# Design review: a nanobody against catechol 2,3-dioxygenase

Target, catechol 2,3-dioxygenase: MKQRRIAHITLLVKNYDDAIDFYTQKLGFSVFKDVKLSETKRWVVIAQKSESGIGLLLAQADGDLQMKMVGHQAGGRVFLFLHTDDFWRDYTEMKEKGVAFKESPRNEAYGTVVVFKDLYGNLWDLIEPK

Starting nanobody: QVQLQESGGGLVQAGGSLRLSCATSTHTSSIEFLAWFRQAPGKEREFVAVLDFEFGGTDYANSVKNRFTISRDNAKNTVYLQMNSLKPEDTAVYYCAAIVVTKKGTVGVEFDNWGQGTQVTVSS

Predicted structure:
């Protein structure tokens, strides 16, 4: 049987190190790859230490089209959904670290959820599923 | 330690195509990244294309994007650079380079395994 999976999702950034700092310090991501390709281009993969194996490939925006998309990769909708096993632990920790939340937490039929922003304005859900 | 051997260079007219090959002397499971670089006379070596062997992702220098394609054939332990719509400014020695799998991972790493290079000359 064939097996396929999504390995990376590209995340447009303005600066590699600013993005690395935000995701590692405030959201608990780890840097899994960081390879210098040129003076201005790196291959950077960050990820949660989850069994899913999905990584965010950081791509420094180049040119007007890509720069306009920074922070707007889902057109103002929620871009990514971060599942947690303990909503209030992670919400409290993220709030203490200065993560910007767009709303107060909600209890929905599918779980406890809150929308937050990354450093560029992309929207994320933090969800503890029921 | 991986040994890399480039081939497929030559003389071609502008607008033409060439395919470069990078044969590896060892199993591809030892390779984390393989990339093509090029160096024109009197210029610094510059990045052309990269392939992440673990996840299969690729990236390109802006100057070659949409004209060059990096690919691999694991059965032959070979990586290719397909070069289309060649321009005189593509004239250079082309090198393949690799990062091998290590216990330390690939954070803060640069390419340290290099082939001998193959000459590509694009005439107008």

All structures and effects on binding described here are computed estimates, and none has been tested by experiment.

## CDR1 and CDR2 around target K33 and W43

For D52E, predicted binding to the target is higher than for the starting nanobody. Binder D52 (numbered sequentially along the chain, like all residues here) sits in CDR2, where it forms a salt bridge with target K33 and both hydrogen-bonds to and rests against target W43. Glutamate keeps the salt bridge and the packing but gives up the hydrogen bond, and binder F55 loses contact with K33. The longer acid may reach the lysine more comfortably, though the contacts alone do not explain the gain. D52E is carried forward.

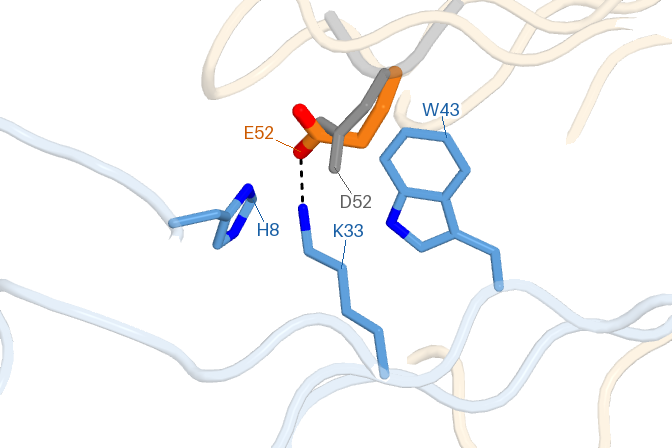
D52E with target H8, K33 and W43, showing the old side chain in gray, the new one in orange and target residues in blue. These views use one predicted model apiece and draw its polar contacts as dashes; the text goes by what most predictions agree on, which may be fewer bonds.

The predicted effect of F33W is that binding gets much weaker. In CDR1, binder F33 nestles against target K33, V35 and W43. With tryptophan, the model finds no reliable placement for the nanobody, so there are no new contacts to inspect. The larger ring plausibly overfills the space, and F33 stays.

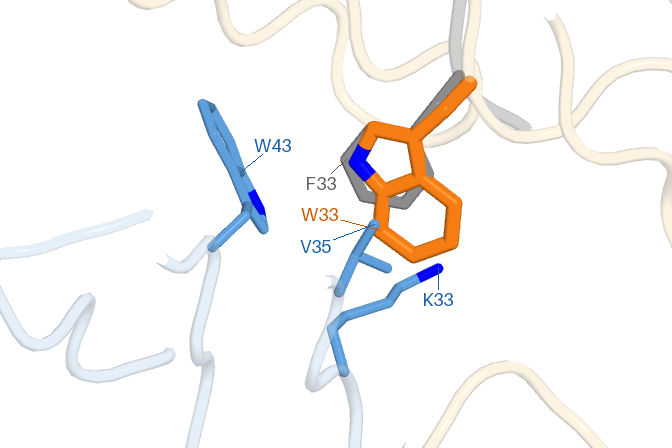
F33W with target K33, V35 and W43.

## CDR3 and the neighboring loops along the target strands

The binder is changed by V100A+G108L, both in CDR3, and the prediction is no net effect on binding. Position 100 has no consistent contact as either valine or alanine. Leucine at 108 keeps glycine's backbone hydrogen bond to target D34, a bond that needs no particular side chain. Binder T106 picks up contact with target V35 without evident benefit, and the pair is set aside.

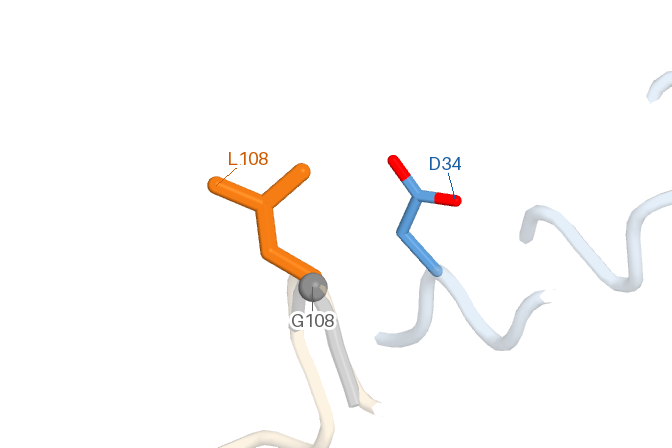
G108L with target D34.

I'd call F55Y neutral for predicted binding. This CDR2 ring lies against target A7 and H8 with or without the hydroxyl, which finds no partner of its own here. The best design so far keeps F55.

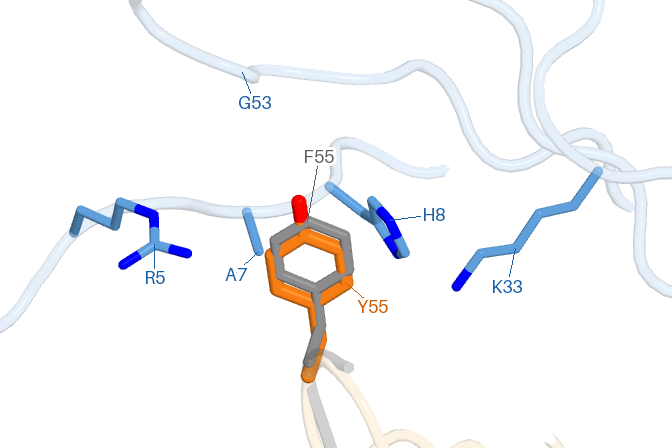
F55Y with target R5, A7, H8 and K33.

Grafting E32A+V109T onto the best design so far improves its modeled grip on the target. Alanine removes the salt bridge from binder E32 in CDR1 to target K33 and makes no lasting contact instead. In CDR3, V109 has backbone hydrogen bonds to target D34 and K36; threonine keeps the K36 bond and packs against D34. Binder T106 and G108 also lose their backbone bonds to D34, and binder V107 leaves target V31. These changes are mostly losses and do not explain the improvement, nor can either mutation be credited alone. Both are carried forward.

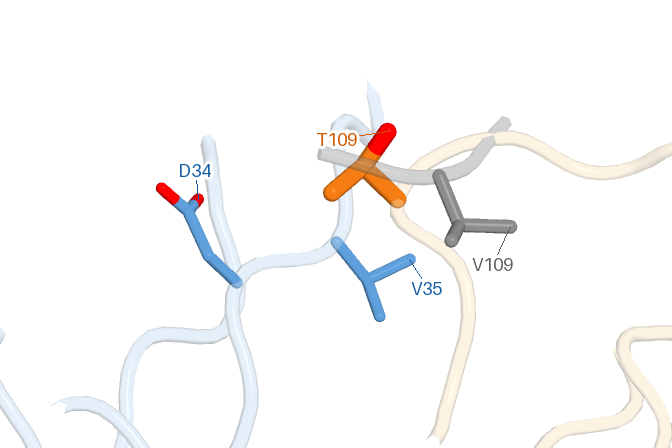
V109T with target D34 and V35.

For V50Y, computed binding is far lower. Binder V50 in CDR2 meets target L37 and W43, a nonpolar surface well suited to a compact aliphatic side chain. The tyrosine variant yields no trustworthy bound arrangement, which suggests that a large ring has no room here. V50 is retained.

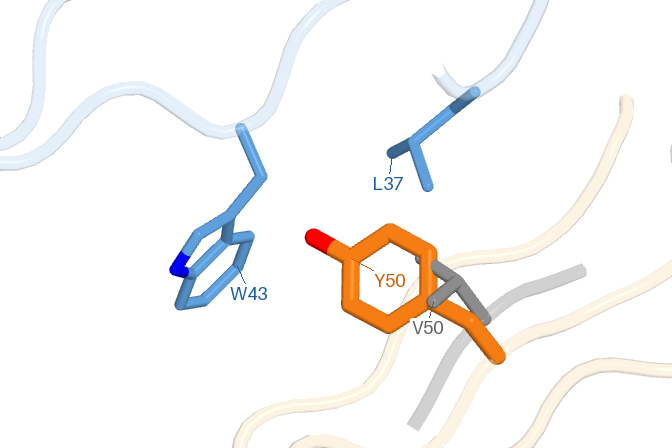
V50Y with target L37 and W43.

The expected effect of G105L+V107K+G108L is that binding gets stronger. Binder G105 has no stable contact, whereas L105 leans on target K33 and forms a backbone hydrogen bond with target D34. Position 107 stays peripheral, grazing target V35 as valine and D34 as lysine. Position 108 goes from brushing D34 and V35 to packing against target D34, K36 and R42. Nearby, binder T109 trades its packing on D34 for a backbone bond, and binder E110 settles against K36.

The leucines may help by covering the nonpolar stretches of long charged side chains while the CDR3 backbone pairs with the target strand. The gain belongs to the group, however, and G108L gives no predicted benefit in its earlier pairing with V100A. All three mutations are carried forward.

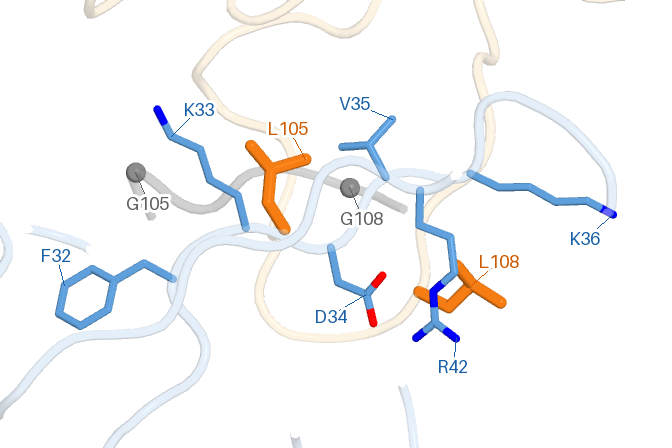
G105L and G108L, with the old binder laid onto the new pose, beside target K33, D34, K36 and R42.

## CDR1 and CDR2 from target W43 to R5

The binder is changed by E52Y, and what follows in the model is severely impaired binding. Tyrosine lies against target H8, K33 and W43, but glutamate's salt bridge to K33 is gone. Since both aspartate and glutamate form that bridge, the position appears to need charge more than extra surface, although the ring's bulk may also hurt. E52 stays.

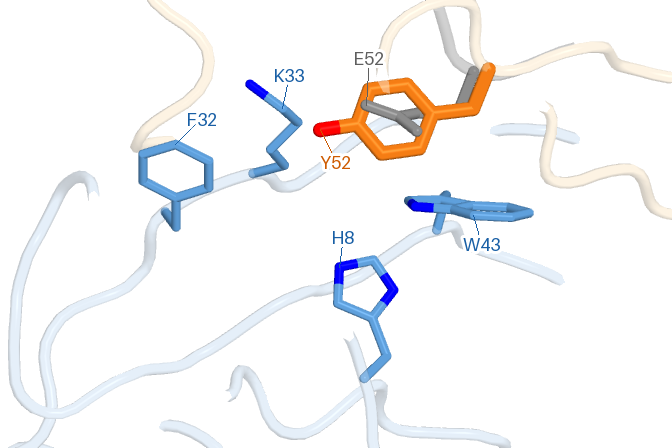
E52Y with target H8, F32, K33 and W43.

I'd call F33S a heavy loser for predicted binding. Serine is probably too small and polar to replace phenylalanine against target K33, V35 and W43, and no dependable complex emerges. Taken with F33W, this points to a site that tolerates neither much less nor more bulk. Binder F33 is kept.

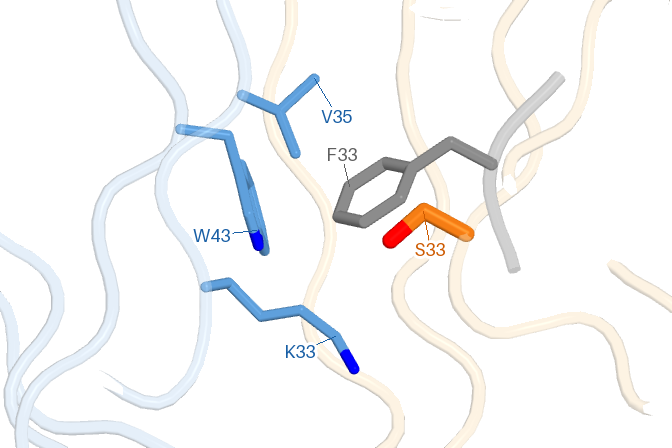
F33S with target K33, V35 and W43.

Introducing F55D into the best design so far leaves its predicted grip about the same. Binder F55 now rests on target R5, A7 and H8. Aspartate keeps the A7 contact, loses H8 and forms a salt bridge with R5, so charge pairing may be making up for lost aromatic packing. The mutation is not adopted.

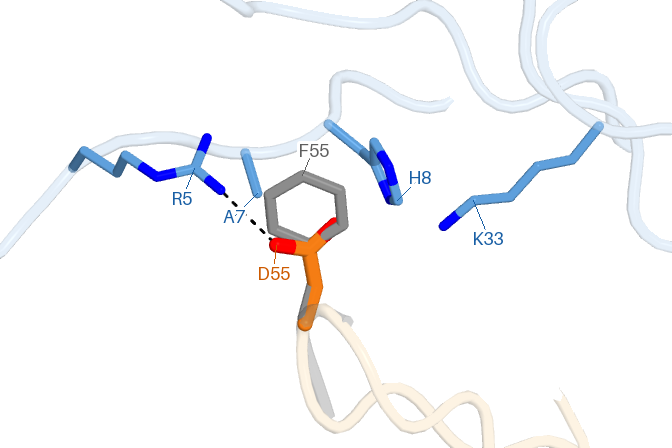
F55D with target R5, A7, H8 and K33.

For G57N, modeled binding is lower. Binder G57 in CDR2 only skims target W43, while asparagine presses against it, so lost contact cannot be the explanation. Glycine may permit a backbone shape that the loop needs, or the amide may sit poorly beside the indole ring. G57 remains.

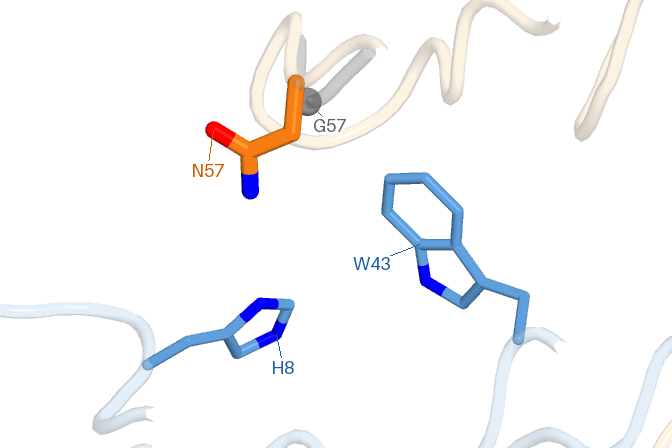
G57N with target H8 and W43.

With F33V+F55Q+L105E, binding is predicted to get much weaker. Binder V33 still reaches target K33 but no longer V35 or W43. Q55 keeps target A7 and H8 and hydrogen-bonds to R5 instead of packing on it. In CDR3, E105 loses both the K33 contact and the backbone bond to target D34. Binder E52 gains packing on K33 and binder E110 a salt bridge to target K36, without rescuing the variant. The other results at position 33 make F33V a suspect, but its share cannot be separated, and none of the three is kept.

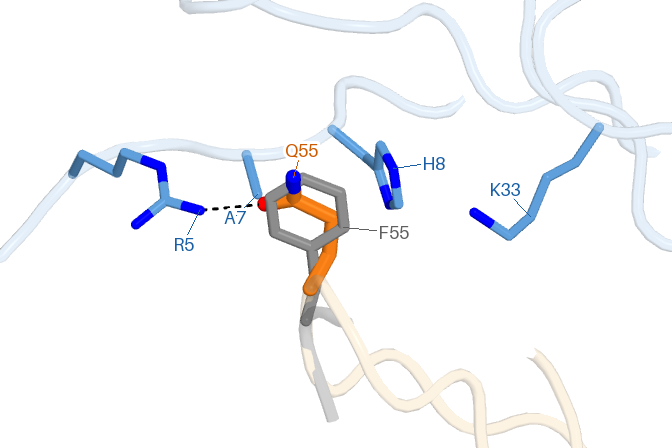
F55Q with target R5, A7, H8 and K33.

The binder is changed by F55Y again, now with the remodeled CDR3, and the computed result is no net effect. This time tyrosine hydrogen-bonds to target R5 in place of phenylalanine's packing there, while staying against A7 and H8. Binder D59 also stops packing on target K41. The exchanges seem to balance, and F55 stays.

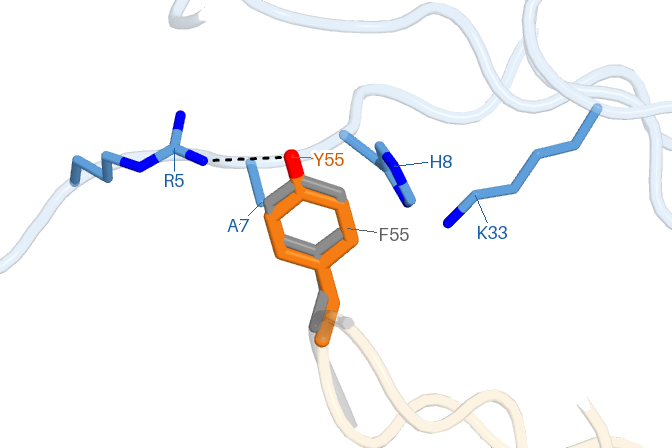
F55Y beside target R5, A7, H8 and K33.

## The CDR3 edge near target V31 and F32

I'd expect T106W to be neutral for binding the target. Binder T106 makes only glancing contact with target V31 and F32, and tryptophan merely extends that light touch to K33. The large ring apparently finds no pocket to fill, and it is not adopted.

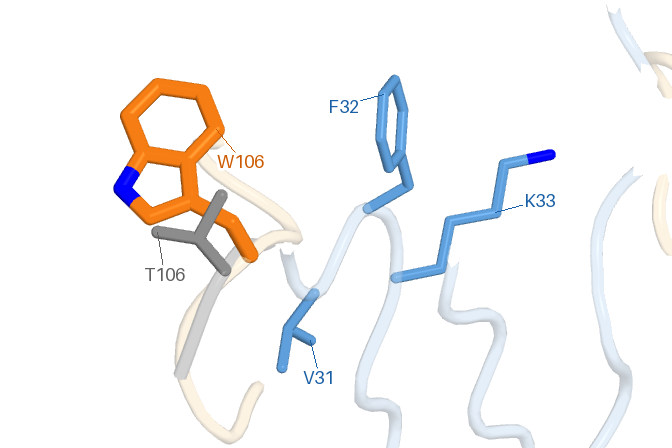
T106W with target V31, F32 and K33.

Grafting T106D onto the best design so far leaves its modeled grip essentially unchanged. Aspartate grazes target V31 and F32 just as threonine does. With both bulk and charge tolerated, this side chain probably faces mostly solvent. Binder T106 is left in place.

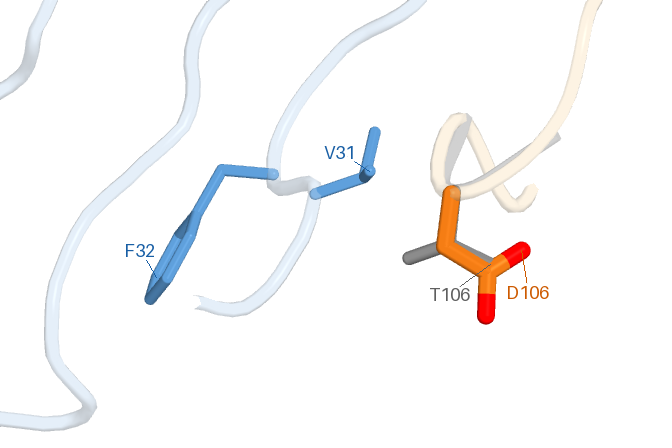
T106D with target V31 and F32.

## Contacts around target K41, R42 and W43

For F33M+E54Y+L108Y, predicted binding is far lower. Methionine at binder position 33 holds on to target V35 and W43 but loses K33. In CDR2, E54Y removes a salt bridge to that same lysine, leaving a tyrosine that hardly reaches target R5. Binder Y108 keeps target R42 and gains a backbone bond to D34, but gives up leucine's packing on D34 and K36, while binder T109 gains contact with V35. A loosened hold on K33 is a plausible cause, though no single mutation can be blamed. The variant is dropped.

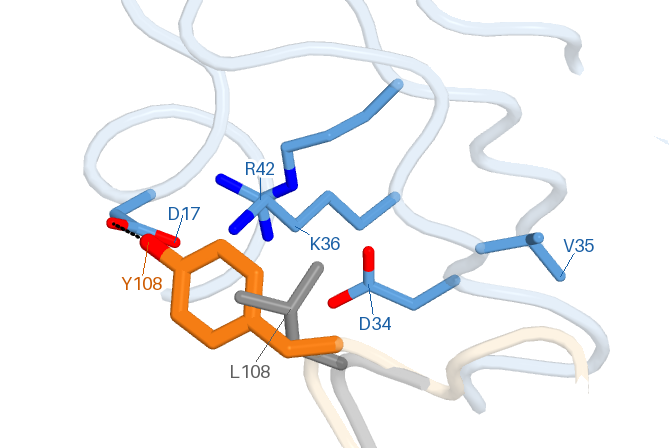
L108Y with target D34, V35, K36 and R42.

The expected effect of D59W is that binding gets weaker. Binder D59 in CDR2 lies against target K41 and W43 and forms a salt bridge with K41. Tryptophan touches the same residues but cannot pair with the charge, and binder F47 in the framework loses its contact with K41. As at position 52, an acid seems to serve the target lysine better than a large ring does. D59 is retained.

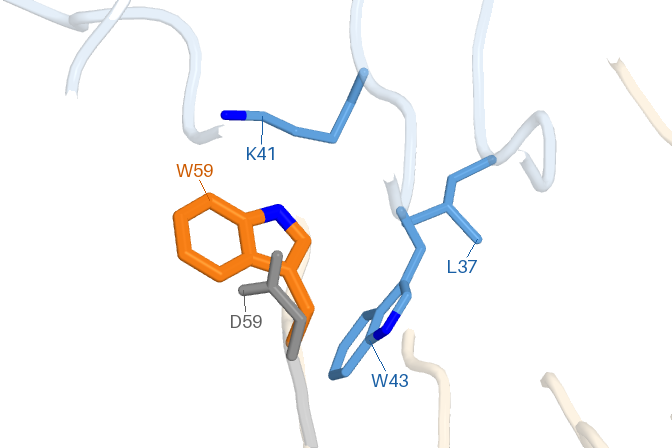
D59W with target L37, K41 and W43.

## The whole interface

The best design overall carries E32A+D52E+G105L+V107K+G108L+V109T. It is predicted to bind far better than the starting nanobody, and its interface is modeled with confidence.

Final nanobody: QVQLQESGGGLVQAGGSLRLSCATSTHTSSIAFLAWFRQAPGKEREFVAVLEFEFGGTDYANSVKNRFTISRDNAKNTVYLQMNSLKPEDTAVYYCAAIVVTKKLTKLTEFDNWGQGTQVTVSS

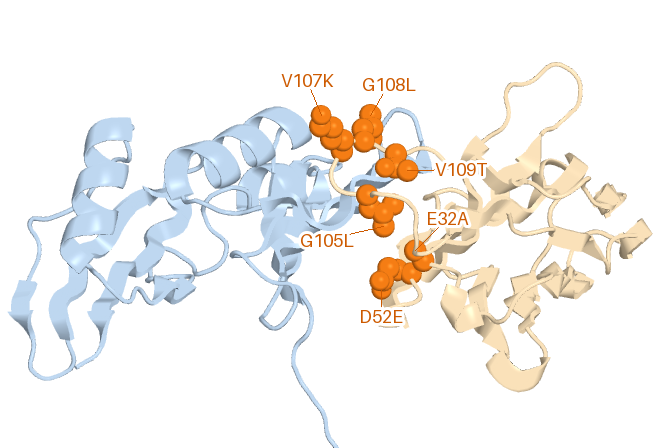
The final complex, with the target in pale blue, the binder in pale orange and the side chains that differ from the start as orange spheres.

The predictions favor a closely fitted nonpolar core over target V35, L37 and W43. That means phenylalanine at binder position 33 and a compact valine at 50, supported by F47, I99 and F111, which are not varied here. Around the core they favor acids facing the target's lysines: binder E52 and E54 toward K33, and binder D59 toward K41. Glutamate outperforms aspartate at 52, while the evidence for E54 comes only from a combined variant. Not every salt bridge is needed, since the one from binder E32 disappears in an improved design.

In CDR3, the models favor backbone pairing with target D34 and K36, with leucines at 105 and 108 and threonine at 109, each supported only as part of a group. Binder positions 55 and 106 accept both aromatic and acidic side chains with little predicted change. The changes to avoid are replacing binder F33, putting large aromatics at 50, 52 or 59, and exchanging G57 for asparagine.